Scientist: The target is a bacterial multi-ubiquitin domain-containing protein, or possibly one domain of it.

Its sequence is: MTSRDADKGFDIIVNGTNHSVPNDEVSFDQVVDIAYPSGGRGPLITYTVDFYNGAGRPPEGKLTKDQKAKIKDGTVFNVTRTDRS

The starting design, a 92-residue minibinder, is: PSEEEYSRFVREVFLEAYKLIGELRKQGEEITEEQLRRLGEEMARIIEEIARRLGFSEEEIREYSREQYEKLKRLFRNIAEEFNEEVRRRLQ

The predicted pose of the binder on its target:
């Protein structure tokens, strides 16, 4: 393994904008915070996370609250925030 | 194609997709099924354009365009459903 590969971040798309993250996995909460940094949490707030071009198997699907997604350059996340309050 | 070339293709496709549906959201009214259909047709052309520019073979263009088109249909429906719910809520 080369030091260059270990130091390289991953360029992903979240809600249509580019983001660089340091690790090859992202959690549900990490993605939500990227998409909605002031969105908050609460019993009437729902986040839905869909992903595409992931590094894991399957390479696309839904990311649930207790899961992480394996990512690569070009992984795409779509995060929907619904507030029922 | 290399993994790098494929990842570049996917990034370009999805960035363009977000631009196009973003234009529809600017109207401030519900996105209709007809608008989604036309959006999908436009993206089908754009996906092929990107693949040709990046040098994919005709077989790769056909396969990758179909694959990305199906993914984009799901993405667009998810975005439109969420946006339309917001529009309806504002009318209350």
């Amino acid at each position: 393994m080369t030091s260059r590969d270990a130091d390289k971040g991953f360029d992903i798309i979240v809600n249509g904008t580019n983001h660089s993250v340091p690790n090859d996995e992202v959690s549900f909460d990490q993605v939500v915070d990227i998409a909605y940094p002031s969105g908050g949490r609460g019993p009437l707030i729902t986040y839905t996370v869909d992903f595409y071009n992931g590094a894991g198997r399957p390479p696309e699907g839904k990311l649930t609250k207790d899961q992480k997604a394996k990512i690569k350059d070009g992984t795409v996340f779509n995060v929907t925030r619904t507030d029922r309050s | 194609p290399s993994e790098e070339e494929y990842s570049r293709f996917v990034r370009e496709v999805f960035l363009e997709a977000y631009k196009l549906i973003g234009e529809l959201r600017k109207q401030g009214e519900e996105i209709t099924e007809e608008q989604l259909r036309r959006l999908g047709e436009e993206m089908a052309r754009i996906i092929e354009e990107i693949a040709r520019r990046l040098g994919f073979s005709e077989e790769e263009i056909r396969e990758y365009s179909r694959e990305q088109y199906e993914k984009l249909k799901r993405l667009f429906r998810n975005i439109a459903e969420e946006f339309n719910e917001e529009v309806r809520r504002r009318l209350q």

Where is the site?

Colleague: Mostly on the target's strands, around Ile13, Tyr52, Val76 and Asn78, with loop residues such as Asn53, Glu60 and Asp73 alongside. The binder meets it with helices 1 and 3. All structures and binding outcomes here are computed predictions, not measurements. Each design mutates the binder and is compared with the parent, the best design so far.

Scientist: With Val10→Met, does the binder hold onto the target any differently?

Colleague: Not really; the predicted hold is about the same. In helix 1, methionine rests against the target's Asn53 as valine does, so the extra length seems to add little. The parent keeps valine.

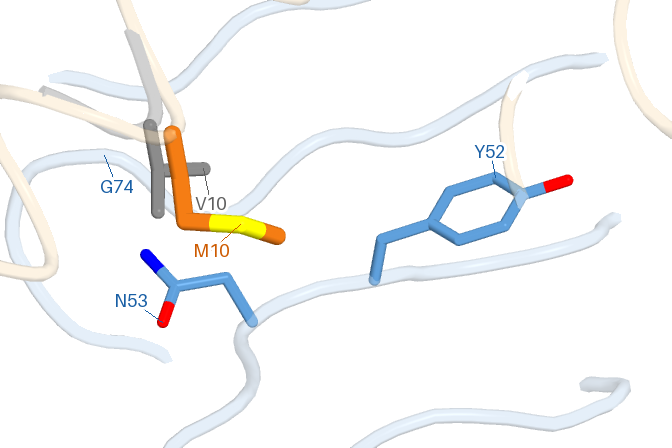
Val10→Met near the target's Tyr52, Asn53 and Gly74, with the old side chain gray, the new one orange and target residues blue. In every panel, a dashed line is a polar contact in that particular model; the text follows the consensus of the predictions, so the two can differ.

Scientist: Should I prioritize Glu85→Pro when choosing binders to make?

Colleague: No, predicted binding falls sharply. Neither residue makes lasting contact with the target. Proline lacks the backbone NH that helical hydrogen bonding needs, so it probably distorts helix 3.

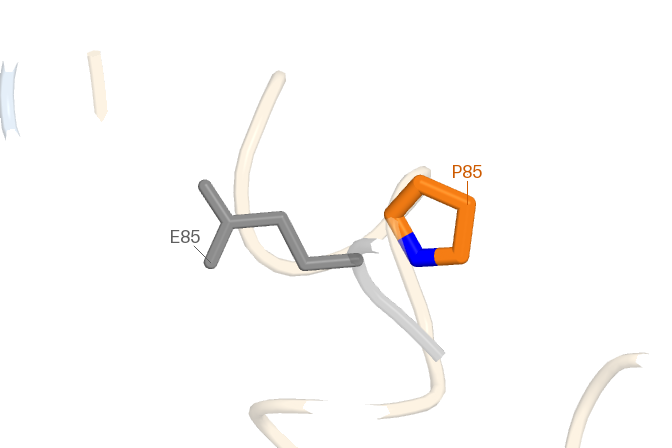
Glu85→Pro, with the old binder overlaid on the new pose and no target residue close enough to draw.

Scientist: Where does Val10→His stand relative to the parent?

Colleague: Far behind in predicted binding. Valine sits against the target's Asn53, whereas the histidine design has no reliable placement. Since methionine is tolerated, the trouble may be the rigid, polar ring rather than size alone.

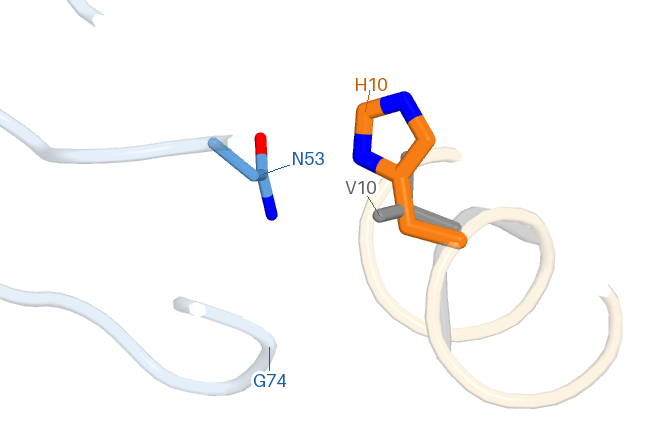
Val10→His overlaid on the parent's pose, near the target's Asn53 and Gly74.

Scientist: Does Glu4→Lys + Ser7→Gly + Leu75→Phe compromise recognition?

Colleague: No, predicted recognition improves, and this becomes the parent. In helix 1, Glu4 has no stable contact, but lysine lies against the target's Asp73 and forms a salt bridge. Gly7 gives up serine's hydrogen bond to the Asp73 backbone and only grazes Asp73 and Gly74. In helix 3, Leu75 touches the target's Tyr52 and Asn78, while phenylalanine keeps just Tyr52. The binder's Arg11 also gains contact with Asp11. Charge pairing and ring-to-ring contact could both help, but this design cannot separate them.

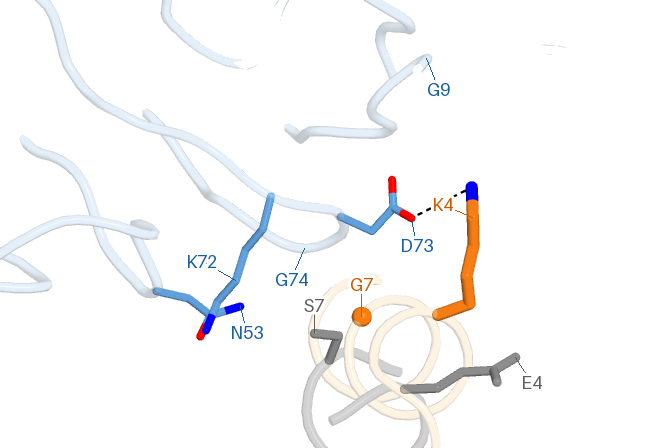
Ser7→Gly and Glu4→Lys near the target's Lys72, Asp73 and Gly74.

Scientist: Does Asn78→Arg change the binder's hold?

Colleague: Yes, it is predicted to hold on better, and it becomes the parent. The binder's Asn78, in helix 3, hydrogen-bonds to the target's Tyr52; arginine merely brushes Tyr52 and Asp50. Such light contacts don't explain the gain, though a positive charge near Asp50 may help.

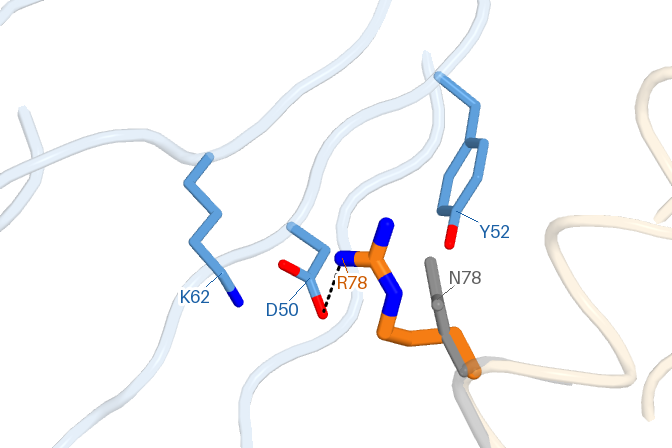
The binder's Asn78→Arg near the target's Asp50, Tyr52 and Lys62.

Scientist: Is Arg11→Met + Phe14→Leu + Arg74→Trp worth prioritizing?

Colleague: No, expected binding drops steeply, and the model cannot settle on a placement. In the parent, helix 1 sets Arg11 against the target's Asp11, Ile13 and Gly74, and Phe14 against Tyr52 and Val76. Arg74, in helix 3, forms a salt bridge with Glu60. Losing positive charge near those acids or shrinking the ring could be responsible; no single mutation can be blamed.

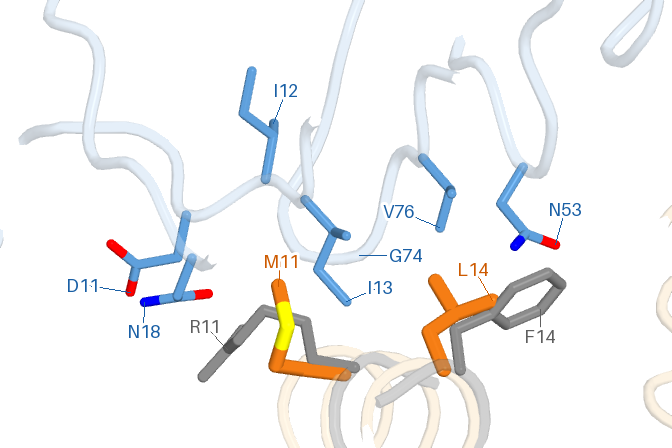
Arg11→Met and Phe14→Leu overlaid on the parent's pose, near the target's Asp11, Ile13, Gly74 and Val76.

Scientist: How does Arg11→Asn compare with the parent?

Colleague: It is predicted to fall far behind. Asparagine keeps contact with the target's Ile13 but loses Asp11 and Gly74. A new hydrogen bond from the binder's Tyr18 to the target's Phe77 backbone doesn't compensate. Arginine's reach and charge probably both suit this patch, where a hydrophobic side chain adjoins an acidic one.

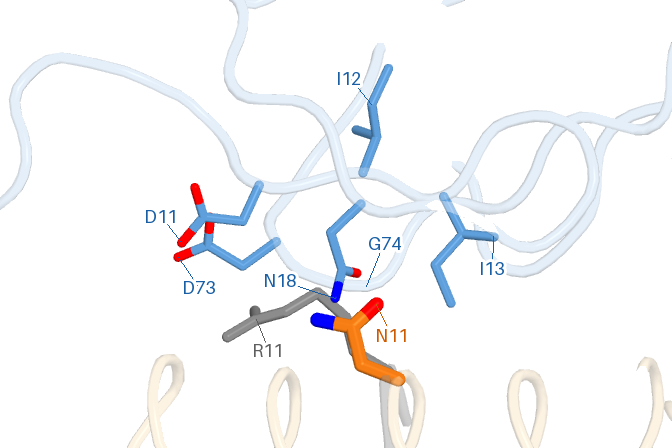
Arg11→Asn near the target's Asp11, Ile13 and Gly74.

Scientist: Is recognition compromised by Glu3→Gln + Phe14→Leu + Tyr18→Phe?

Colleague: Yes, severely in the prediction, with no dependable binding position. All three lie in helix 1. In the parent, Glu3 just skims the target's Asp73, Phe14 covers Tyr52 and Val76, and Tyr18 lies along Ile13, Asn15 and Gly16 while hydrogen-bonding to Asn78. Phenylalanine lacks the hydroxyl for that bond. Phe14→Leu recurs here, which makes it a suspect, but it is not isolated.

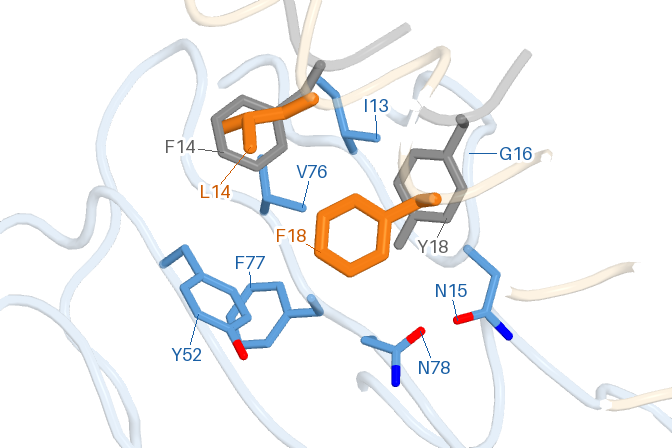
Tyr18→Phe and Phe14→Leu near the target's Asn15, Tyr52, Val76 and Asn78.

Scientist: If we swap in Phe75→Ile, does the hold change?

Colleague: Yes, the binder is predicted to lose much of its hold. Phenylalanine leans on the target's Tyr52, and with isoleucine the placement becomes uncertain. Leucine occupies this spot in the starting design, so a ring isn't essential. Isoleucine's branch near the backbone may fit poorly.

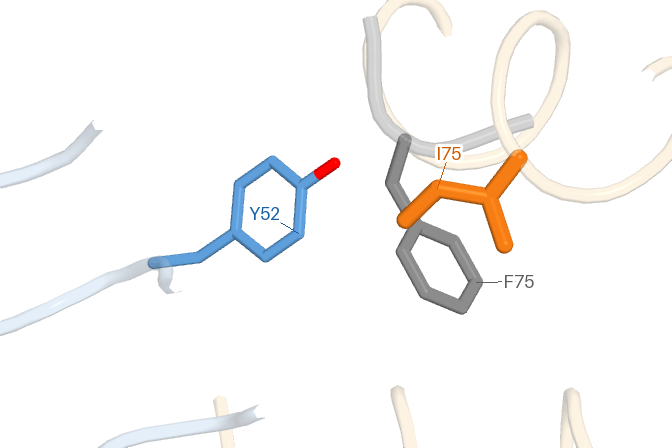
Phe75→Ile near the target's Tyr52.

Scientist: Should Phe14→Glu be a priority?

Colleague: No, modelled binding is much weaker, and no trustworthy arrangement emerges. The mutation replaces a ring nestled against the target's Tyr52 and Val76 with a negative charge. Shedding water to sit on that largely nonpolar surface is probably costly for glutamate.

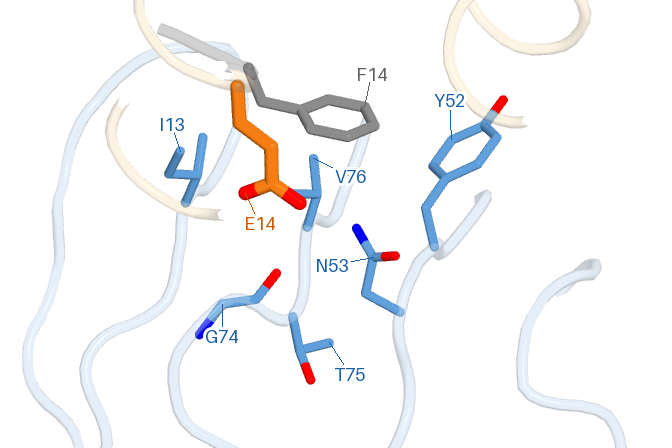
Phe14→Glu overlaid on the parent's pose, near the target's Ile13, Tyr52 and Val76.

Scientist: Where does Lys4→Glu + Gly7→Ala + Arg78→Asn stand?

Colleague: Far behind the parent in predicted binding. Glu4 loses lysine's salt bridge to the target's Asp73. Ala7 still grazes Asp73 but not Gly74, and the binder's Asn78 grazes Tyr52 but not Asp50. The binder's Val10 also loses Gly74 and Arg11 loses Asp11, although Tyr18 gains a hydrogen bond to the Phe77 backbone. Removing positive charge near target acids is a plausible cause, but the effects are entangled.

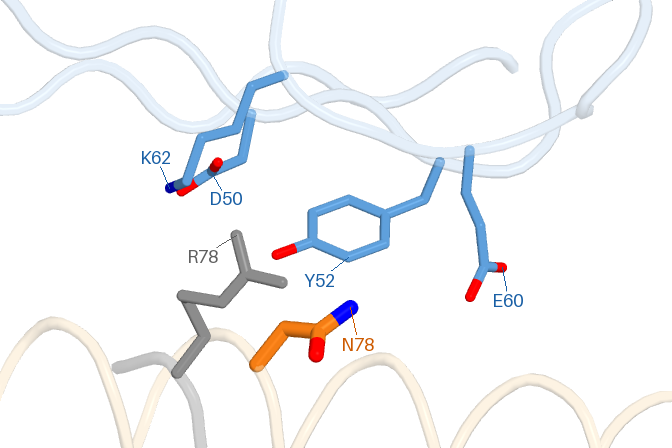
The binder's Arg78→Asn near the target's Asp50, Tyr52, Glu60 and Lys62.

Scientist: Does Lys71→Asn compromise recognition?

Colleague: No, predicted recognition is essentially unaffected. From helix 3, either residue hydrogen-bonds to the target's Asn53, suggesting that the charge is dispensable here. The parent keeps lysine.

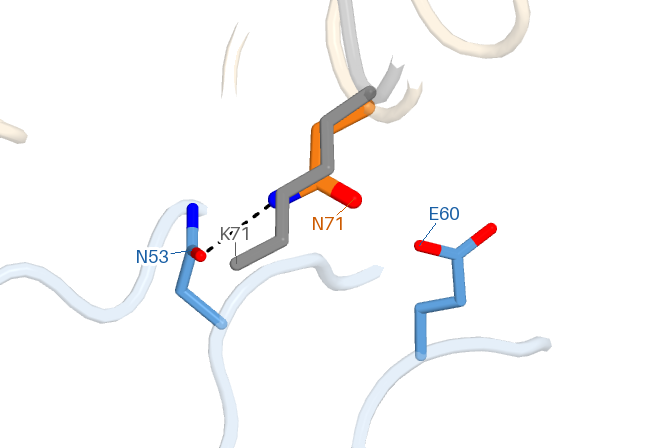
Lys71→Asn near the target's Asn53 and Glu60.

Scientist: Does the binder hold on differently with Lys4→Arg + Leu15→Val + Glu82→Asp?

Colleague: Yes, its predicted hold weakens. Arg4 keeps the salt bridge to the target's Asp73 but not lysine's snug fit. In helix 1, Leu15 presses against Ile13, whereas valine only brushes Ile13 and Gly16. In helix 3, Glu82 rests on Thr80, close to the like-charged Asp50; aspartate avoids that charge but scarcely reaches Thr80. Looser packing overall may explain the decline.

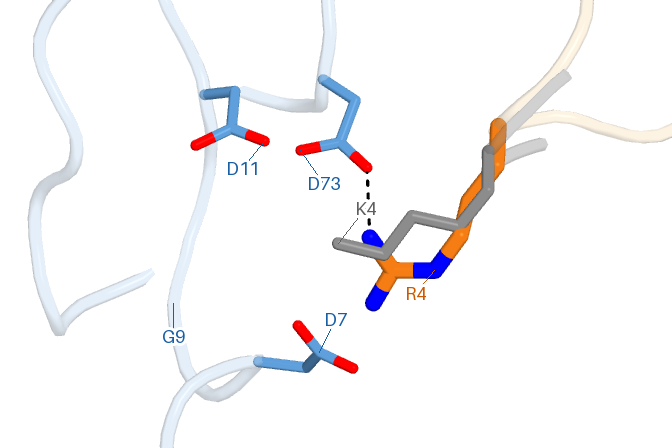
Lys4→Arg near the target's Asp7, Asp11 and Asp73.

Scientist: Should I prioritize Lys4→Glu on its own?

Colleague: No, predicted binding falls a long way. The salt bridge to the target's Asp73 disappears, and glutamate finds no steady partner, probably because this region is acidic. This mutation alone is enough for a large loss, so the earlier combination containing it says little about Gly7→Ala.

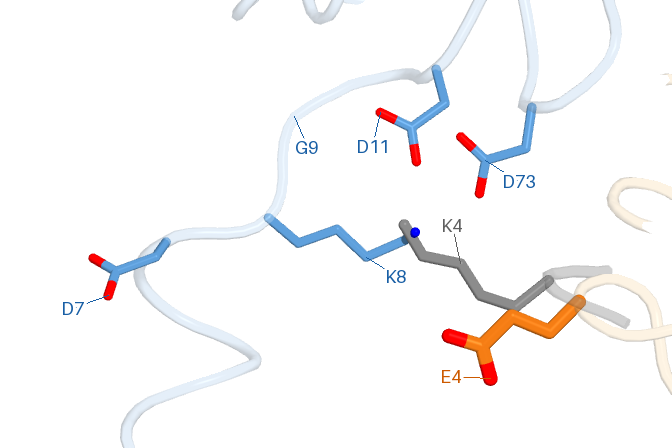
Lys4→Glu near the target's Asp7, Asp11 and Asp73.

Scientist: Where does Lys71→Met stand against the parent?

Colleague: Ahead in predicted binding, so it becomes the parent. Methionine trades lysine's hydrogen bond to the target's Asn53 for close contact with both Asn53 and Tyr52. The binder's Arg11 also picks up Ile12. With lysine and asparagine about equal, the gain plausibly comes from a flexible, nonpolar side chain covering more of the tyrosine.

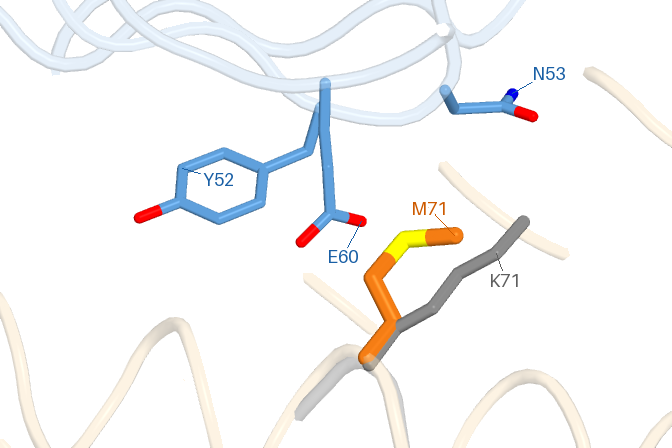
Lys71→Met near the target's Tyr52, Asn53 and Glu60.

Scientist: Does Tyr18→Leu compromise recognition?

Colleague: Yes, predicted recognition suffers badly, and the binder's position is left unresolved. Tyrosine lies against the target's Asn15 and Gly16 and hydrogen-bonds to its Asn78. Leucine has neither the flat ring nor the hydroxyl, and either loss could matter.

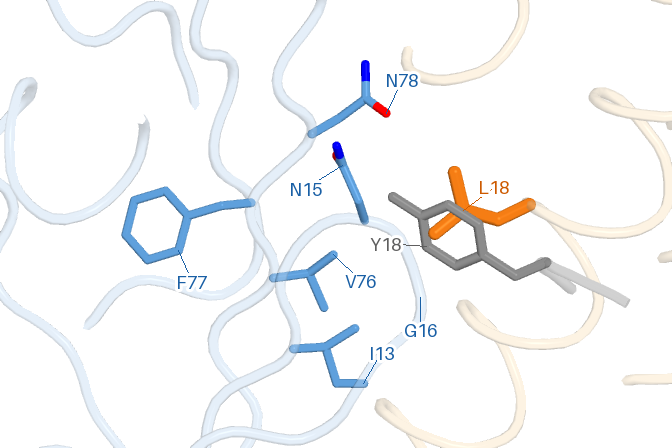
Tyr18→Leu near the target's Asn15, Gly16 and Asn78.

Scientist: With Arg89→Glu, is the hold any different?

Colleague: Not really, according to the prediction. Arg89, toward the end of helix 3, sits near the target's like-charged Arg84. Glutamate removes that pairing but forms no lasting contact, so any repulsion at this edge seems minor. The parent keeps arginine.

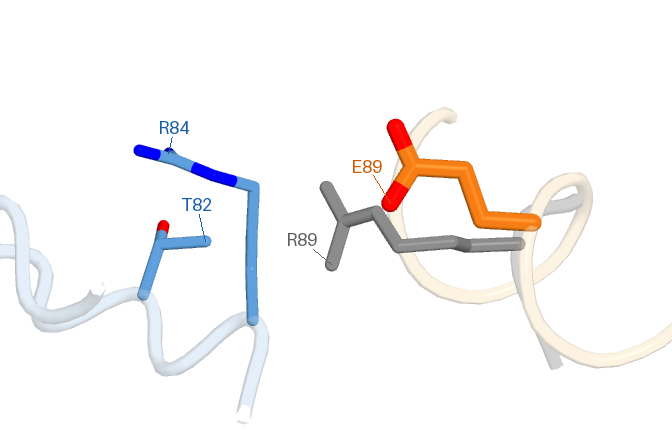
Arg89→Glu near the target's Thr82 and Arg84.

Scientist: Would you prioritize Glu82→Arg?

Colleague: There is no particular reason to; predicted binding is about unchanged. Glutamate now only skims the target's Thr80. Arginine settles against Thr48 and Thr80 and forms a salt bridge with Asp50, while the binder's Arg78 gains a hydrogen bond to Tyr52. But Arg82 also approaches the target's positive Lys62, which may cancel the benefit. The parent stays.

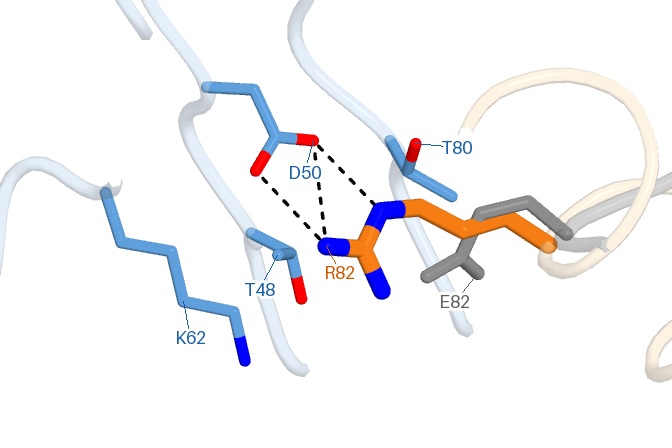
Glu82→Arg near the target's Thr48, Asp50, Lys62 and Thr80.

Scientist: Which design is best overall?

Colleague: The one carrying Glu4→Lys + Ser7→Gly + Lys71→Met + Leu75→Phe + Asn78→Arg. It is predicted to bind far better than the starting design, with a confidently modelled interface.

Its sequence is: PSEKEYGRFVREVFLEAYKLIGELRKQGEEITEEQLRRLGEEMARIIEEIARRLGFSEEEIREYSREQYEMLKRFFRRIAEEFNEEVRRRLQ

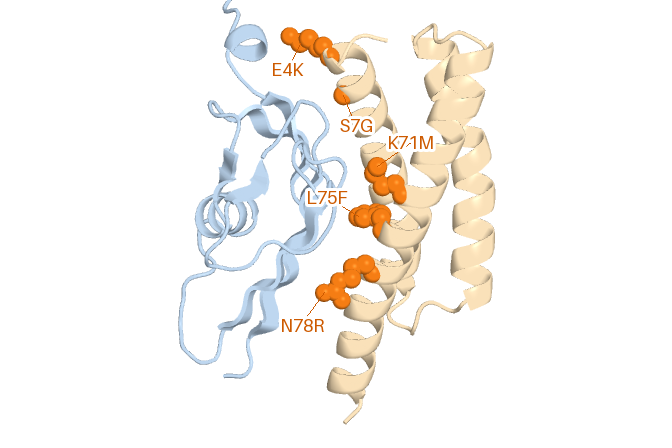
The whole final complex, with the target pale blue, the binder pale orange and side chains that differ from the start as orange spheres.

Scientist: So what does this target want from a binder?

Colleague: The predictions favor nonpolar cover around the target's Tyr52, supplied by the binder's Phe14, Met71 and Phe75, with Phe14 also reaching Val76. Helix 1 adds valine or methionine at position 10 against Asn53, Leu15 against Ile13, and Tyr18, whose ring and hydroxyl suit Asn15, Gly16 and the target's Asn78.

Around that center, they favor long, positive side chains facing the target's acids. In the final model, the binder's Arg11 lies against Asp11, and its Arg74 and Arg78 form salt bridges with Glu60 and Asp50, though Arg74 is never tested alone. Lysine at position 4 is also strongly favored over glutamate, even though its bridge to Asp73 is not among the final model's contacts.

Reversing the charge at binder positions 82 or 89 brings no clear predicted gain. The predictions argue against glutamate at 4 or 14, histidine at 10, asparagine at 11, leucine at 18, isoleucine at 75, and proline at 85, within helix 3.